Supplementary Note: Residue-level changes in a 77-residue minibinder against a DUF4939 domain-containing protein

Target, a DUF4939 domain-containing protein from Astatotilapia calliptera (possibly one domain of it): LEGDSSHPAPQETLAAATAGPSSAATPSSDGPLPSPEPFTGETEKCSGFLAQCSLIFCEQRRFHNNDGAKIAFFVQMLRDRALKWAQVVLNSDPEISFERFVASFKTVFNREECHM
Starting minibinder: QKYSDEEKLDVMLEAVEENPKVREFVKRNPGSIGFILEALQSEDPEEVAVLRAAKLKNASPEEVKEVIEIVKEYLER

All structures and binding effects described here are computed predictions, and nothing has been measured. Each design carries one or more changes to the current lead, the best-ranked sequence so far, and replaces it only if it ranks better.

The site on the target combines helical residues (T43, E44, R81, K84, W85, V88, V89, S92, R100, S104, T107, V108 and F109) with loop residues (G41, E42, D93, C114, H115 and M116). It therefore offers a nonpolar surface around W85, V88, V108 and F109, bordered by the basic residues R81, K84 and R100. In the starting model, binder helix 1 supplies L9, L13 and V16 to the nonpolar surface, while E6 lies against R81 and D10 forms a salt bridge with it. V26, on helix 2, makes a hydrogen bond through its own backbone to target S92. P30, in the loop before helix 3, contacts D93, and I33 and L37, on helix 3, reach V108, with I33 also touching W85.

The first design combines L9->V+K27->R. On helix 1, L9 contacts target R81, V108 and F109; on helix 2, K27 only grazes S92. Grafting the pair onto the current lead is predicted to loosen its grip on the target by a wide margin, so the lead is retained. The variant has no reliably modelled contacts. A plausible reason is that valine, being smaller than leucine, covers less of the nonpolar surface, although K27->R is not tested separately.

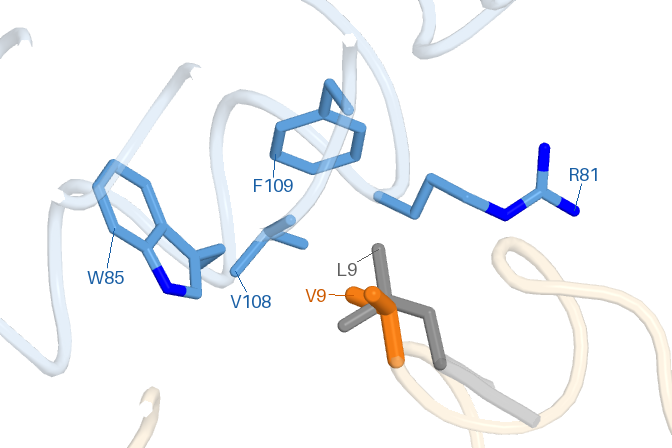
Close-up of L9->V near target residues R81, W85, V108 and F109, with the old side chain in gray, the new one in orange and the target in blue. In every panel, a dashed line is a polar contact in that particular model; the text counts only contacts that most of the models share.

The next design carries D5->R+K27->N+F35->Y+Q41->E. D5 (helix 1) lies at the edge of contact with target T43 and R111, K27 with S92, and Q41 (helix 3) with R111; F35 (helix 3) has no steady target contact. The four changes together are predicted to help binding, and this design becomes the current lead. The R5 side chain now hydrogen-bonds to the backbone of V108 and lies against R111, despite the like charge, while E41 forms a salt bridge with R111. N27 and Y35 gain nothing clear. The new polar contacts probably contribute, but their shares cannot be separated.

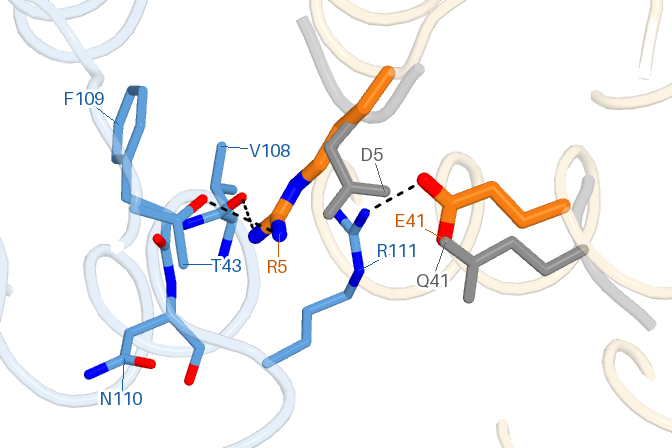
Close-up of D5->R and Q41->E with target residues T43, V108, F109, N110 and R111.

V26->A+N27->I alters two neighbors on helix 2. In the current lead, V26 has marginal contact with target V88 and S92, and N27 with S92 alone. The predicted affinity flag for this design is down, and steeply; the lead does not change. A26 loses its steady contact, whereas I27 gains a closer one with S92. The loss may reflect the smaller side chain at 26, the nonpolar one placed against a polar serine, or both.

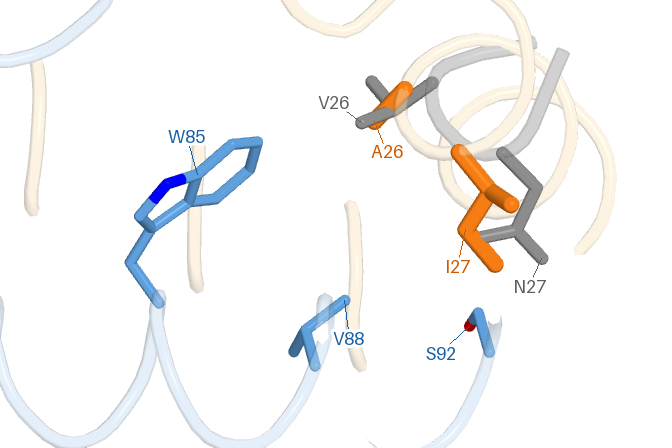
Close-up of V26->A and N27->I near target residues W85, V88 and S92, with the old binder laid onto the new pose.

L13->G+I33->M changes one residue on helix 1 and one on helix 3. L13 contacts target R81, K84 and W85, and I33 contacts W85 and V108. Grafting both onto the current lead is predicted to weaken its hold on the target severely, and the lead stands. The new contacts cannot be read with confidence. Glycine has no side chain with which to replace leucine's nonpolar contact, which likely matters, but the part played by I33->M is unresolved.

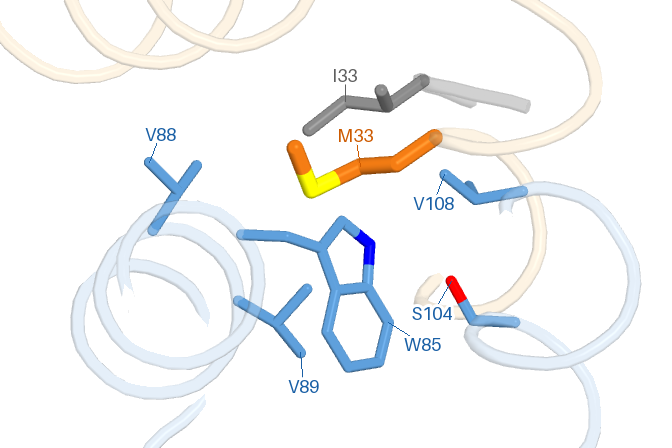
Close-up of I33->M near target residues W85, V88, V89, S104 and V108.

L13->Q+G31->Q+G34->L returns to position 13 and adds two glycine replacements. L13 still contacts target R81, K84 and W85. G31, in the loop before helix 3, skims S104 and T107, and G34, on helix 3, skims T107, V108 and R111. The triple change is predicted to hurt binding badly and is not carried forward. Its contacts are not dependably placed. Glutamine's polarity may suit the W85 surface poorly, while the added bulk at 31 and 34 could also be responsible.

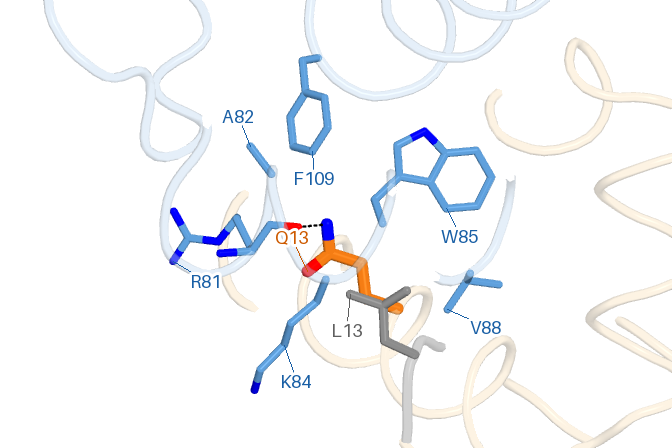
Close-up of L13->Q with target residues R81, A82, K84, W85, V88 and F109.

G31->E+E38->M places an acid in the loop and removes one from helix 3. G31 lies at the fringe of target S104 and T107, and E38 has slight contact with R111. The predicted affinity flag is up, and this design becomes the current lead. E31 forms a salt bridge with R100, while M38 settles against T107 and E113. Opposite charges offer a likely reason at position 31, but the benefit cannot be divided between the two changes.

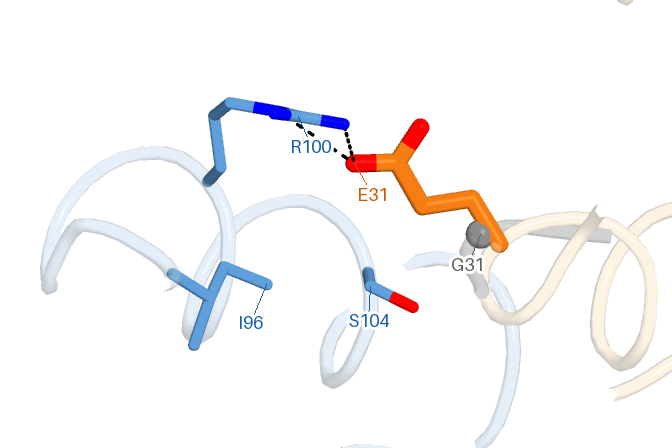
Close-up of G31->E near target residues I96, R100 and S104.

R5->T+D10->I+L13->M+E31->Y touches four contact positions. The R5 side chain hydrogen-bonds to the backbone of target T107 and V108, D10 forms a salt bridge with R81, L13 contacts K84, and E31 pairs with R100. Grafting this set onto the current lead is predicted to loosen its grip greatly, and the lead is kept. No new contact is modelled reliably. None of the replacements is charged, so the loss of the two salt bridges is a reasonable suspect, though no single change is isolated.

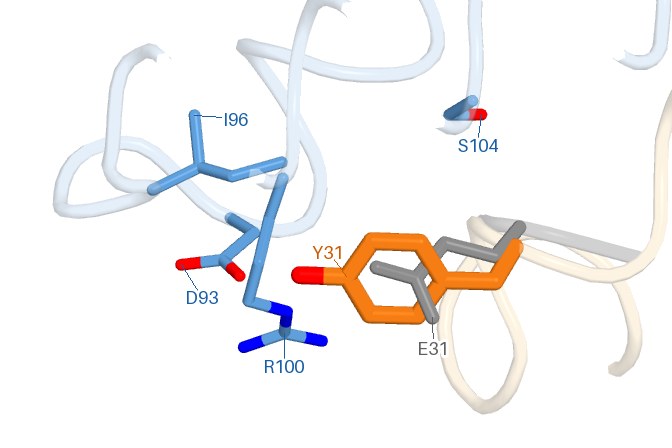
Close-up of E31->Y with target residues D93, I96, R100 and S104, the variant laid onto the earlier design's pose.

P30->L+E31->Q+M38->Q+R52->K spans the loop, helix 3 and helix 4. P30 contacts target V89 and S92, E31 is paired with R100, M38 contacts T107 and E113, and R52 is just within reach of M116. The combination is predicted to be strongly harmful to binding, and the lead remains in place. L30 keeps V89 and exchanges S92 for D93. Q31 has only slight contact with A103 and S104, Q38 only slight contact with T107, and K52 none that is steady. Neutral glutamine cannot maintain the salt bridge to R100, a likely part of the loss.

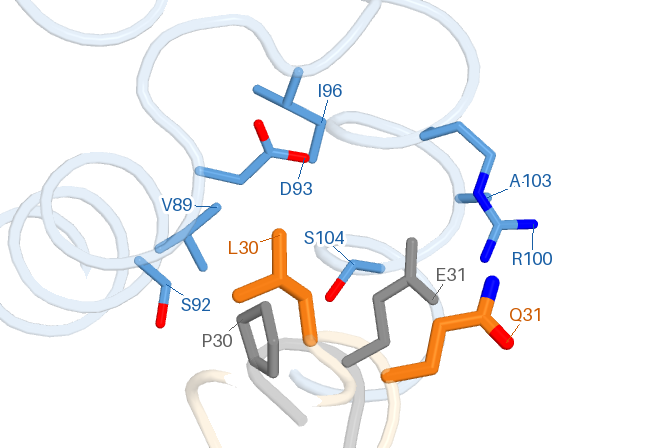
Close-up of P30->L and E31->Q with target residues V89, S92, D93, I96, R100, A103 and S104.

L13->K+E31->R introduces two basic residues. L13 contacts target K84, and E31 forms its salt bridge with R100. The predicted affinity flag reads down, by a large margin, so the lead is unchanged. The new contacts are too uncertain to describe. Both replacements bring positive charge toward a positively charged target residue, and repulsion is the probable reason, without showing which position costs more.

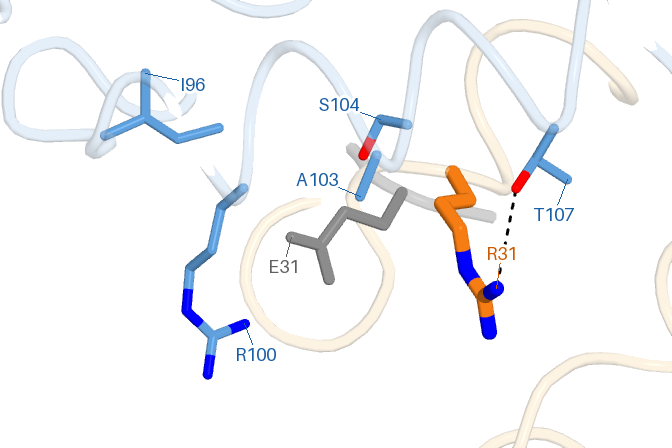
Close-up of E31->R near target residues I96, R100, A103, S104 and T107.

L9->M+L37->F exchanges nonpolar residues for other nonpolar residues. On helix 1, L9 contacts target R81, V108 and F109; on helix 3, L37 contacts V108. Grafting the pair onto the current lead is predicted to reduce its grip sharply, and the lead holds. No dependable contacts emerge for M9 or F37. Both retain nonpolar character, so polarity does not explain the result; the altered size and shape may fit less well.

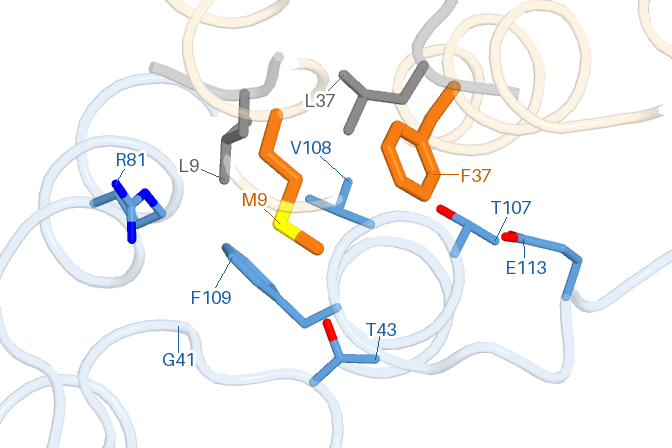
Close-up of L9->M and L37->F with target residues G41, T43, R81, T107, V108, F109 and E113.

Q1->S+R52->I changes the chain start and helix 4. Q1 has no steady target contact, and R52 has only a slight one with target M116. The two changes together are predicted to help binding, and this design is the new current lead. Neither S1 nor I52 makes a steady contact in the model. The interface therefore does not explain the gain, nor does it show which change provides it.

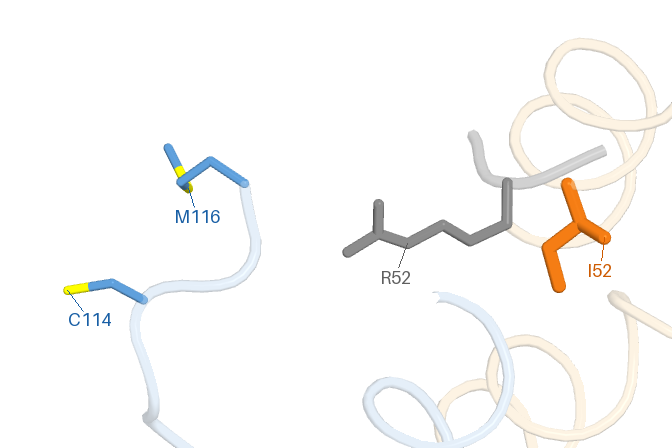
Close-up of R52->I near target residues C114 and M116.

N19->D+L51->Y alters a loop residue and a helix 4 residue, neither of which steadily touches the target. The predicted affinity flag is flat, so the design is not adopted. D19 remains without contact, whereas Y51 now lies against target M116. That added contact seems to bring no net advantage, unless N19->D offsets it.

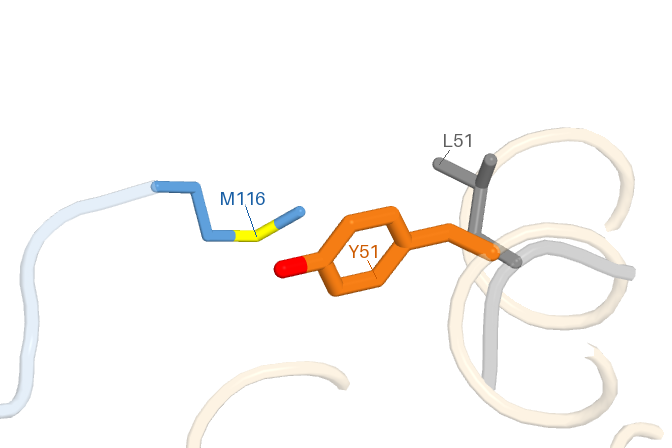
Close-up of L51->Y with target residue M116.

R5->A+L9->H+E31->H+G34->E changes four positions. The R5 side chain hydrogen-bonds to the backbone of target T107 and V108, L9 contacts R81, V108 and F109, E31 pairs with R100, and G34 comes close to T107 and V108. Grafting all four onto the current lead is predicted to loosen its grip by a wide margin, and the lead is retained. The replacements have no trustworthy modelled contacts. Alanine cannot make the side-chain hydrogen bond of R5, and histidine is more polar than leucine; either could contribute.

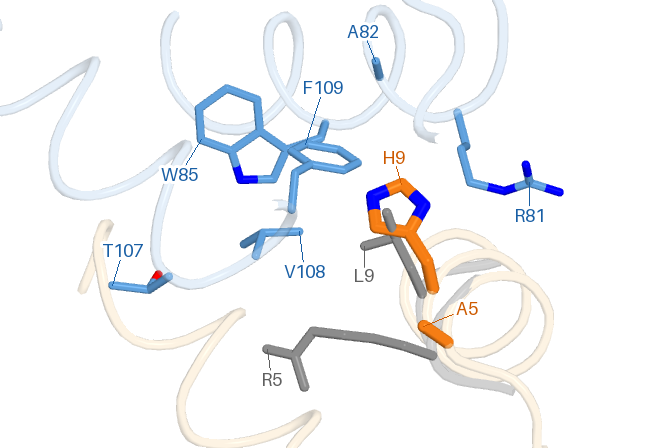
Close-up of R5->A and L9->H with target residues R81, A82, W85, T107, V108 and F109, the variant laid onto the earlier design's pose.

K8->L+K65->L+I68->V falls on helix 1 and helix 5, at three positions without steady target contact. The triple change is predicted to help binding and becomes the current lead. L8, L65 and V68 still do not touch the target. Elsewhere, P30 gains D93 and loses V89, and I33 gains V88. These small shifts do not clearly account for the improvement, which may arise within the binder itself.

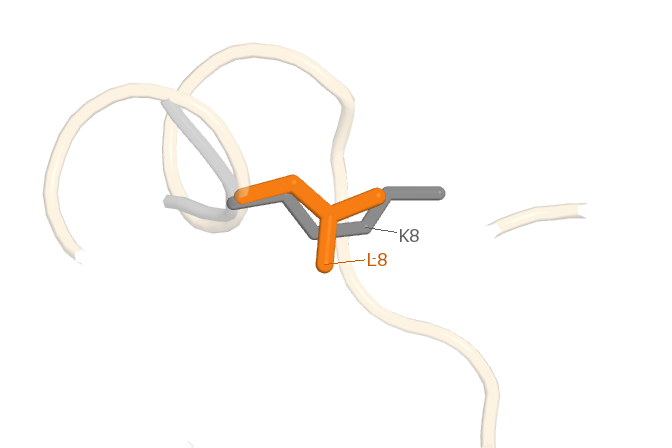
Close-up of K8->L, where no target residue is close enough to be drawn.

L9->F+D10->E+I33->V+L37->A resizes four side chains. L9 contacts target R81, V108 and F109; D10 lies against R81 and forms a salt bridge with it; I33 contacts W85, V88 and V108; and L37 has a light contact with V108. The predicted affinity flag is down, again by a large margin, and the lead stays. The new contacts are unresolved. Charge at position 10 and nonpolar character elsewhere are preserved, so a mismatch in size is the simplest inference, with no one change identified.

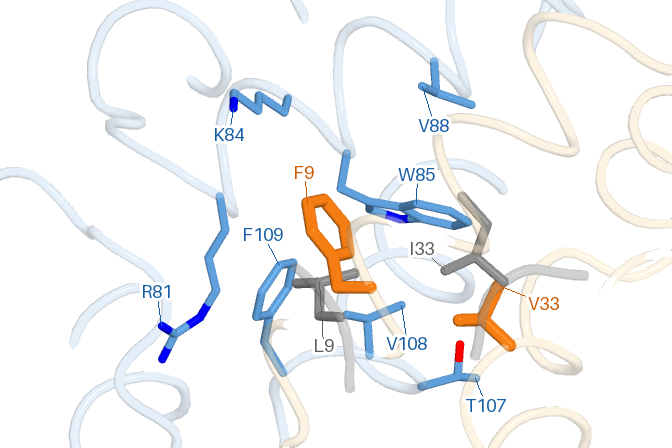
Close-up of L9->F and I33->V with target residues R81, K84, W85, V88, T107, V108 and F109.

E47->R+K57->P changes helix 4 and a loop, both away from steady target contact. Grafting the pair onto the current lead is predicted to leave its grip essentially unchanged, and the lead is not replaced. R47 gains a faint contact with target M116, and P57 gains none. So slight a contact would not be expected to add much.

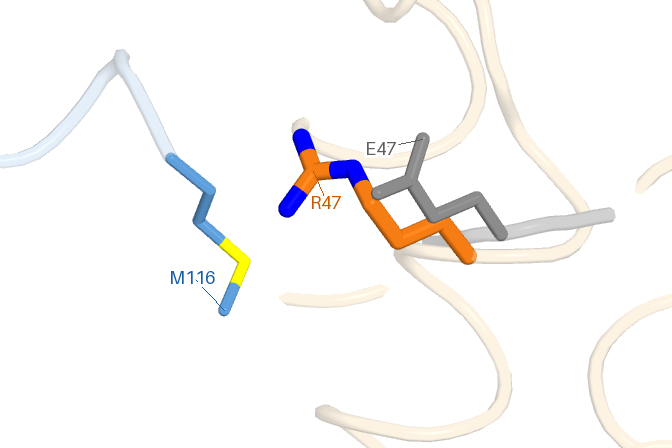
Close-up of E47->R near target residue M116.

R5->E+L9->A returns to two helix 1 positions. The R5 side chain hydrogen-bonds to the backbone of target T107 and V108, and L9 contacts R81, V108 and F109. The pair is predicted to hurt binding severely, and the current lead is kept. The variant's contacts are not reliably modelled. Position 5 reverses its charge and position 9 loses most of its nonpolar side chain, so either could underlie the loss.

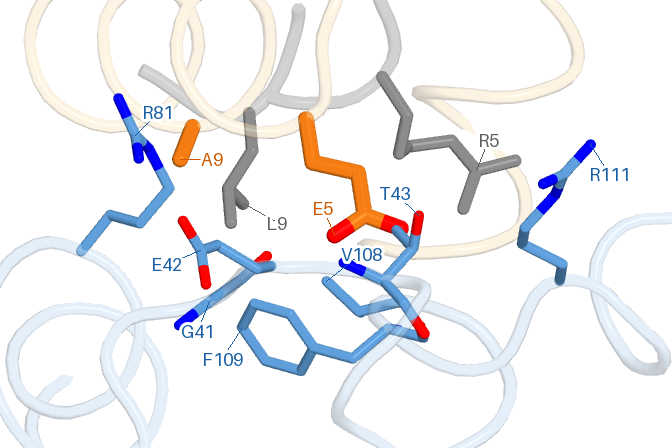
Close-up of R5->E and L9->A with target residues G41, E42, T43, R81, V108, F109 and R111, the variant laid onto the earlier design's pose.

The best design overall is the one that introduced K8->L+K65->L+I68->V, which also carries every earlier adopted change. It is predicted to bind far more strongly than the starting minibinder.

Final minibinder: SKYSREELLDVMLEAVEENPKVREFVNRNPESIGYILMALESEDPEEVAVLIAAKLKNASPEEVLEVVEIVKEYLER

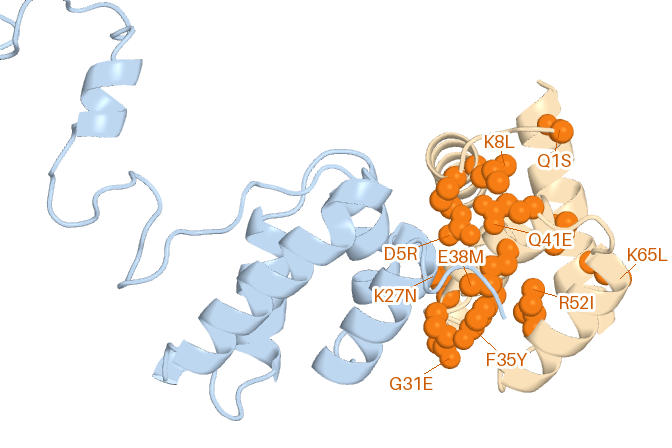
The whole final complex, with the target in pale blue, the binder in pale orange and the side chains that differ from the start as orange spheres.

For this target, the predictions favor a nonpolar core on helix 1 and helix 3 of the binder. L9 faces R81, V108 and F109; L13 faces K84 and W85; V16 faces V88; and I33 faces W85, V88 and V108. Every replacement tried at 9 (V, M, H, F, A), 13 (G, Q, M, K) and 33 (M, V) belongs to a design predicted to be far worse. Because each was combined with other changes, the safest reading is to keep these residues, not to treat any one substitution as proven harmful. The same caution applies to L37 and V26.

Around that core, the predictions favor side chains that complement the target's charge and polarity. An acid at 10 pairs with R81 and an acid at 31 pairs with R100, while arginine at 5 reaches the backbone of T107 and V108. Neutral or basic replacements at 31 all occur in strongly losing designs. N27 hydrogen-bonds to S92 in the final model, and P30 contacts S92 and D93. Near the target's M116, the final model places the nonpolar residues M38 and I52 together with Y35, although extra contact with M116 from positions 47 or 51 brings no predicted gain. What to avoid, on this evidence, is basic charge facing K84 or R100, polar or missing side chains in the nonpolar core, and the assumption that any nonpolar residue will serve where leucine or isoleucine already fits.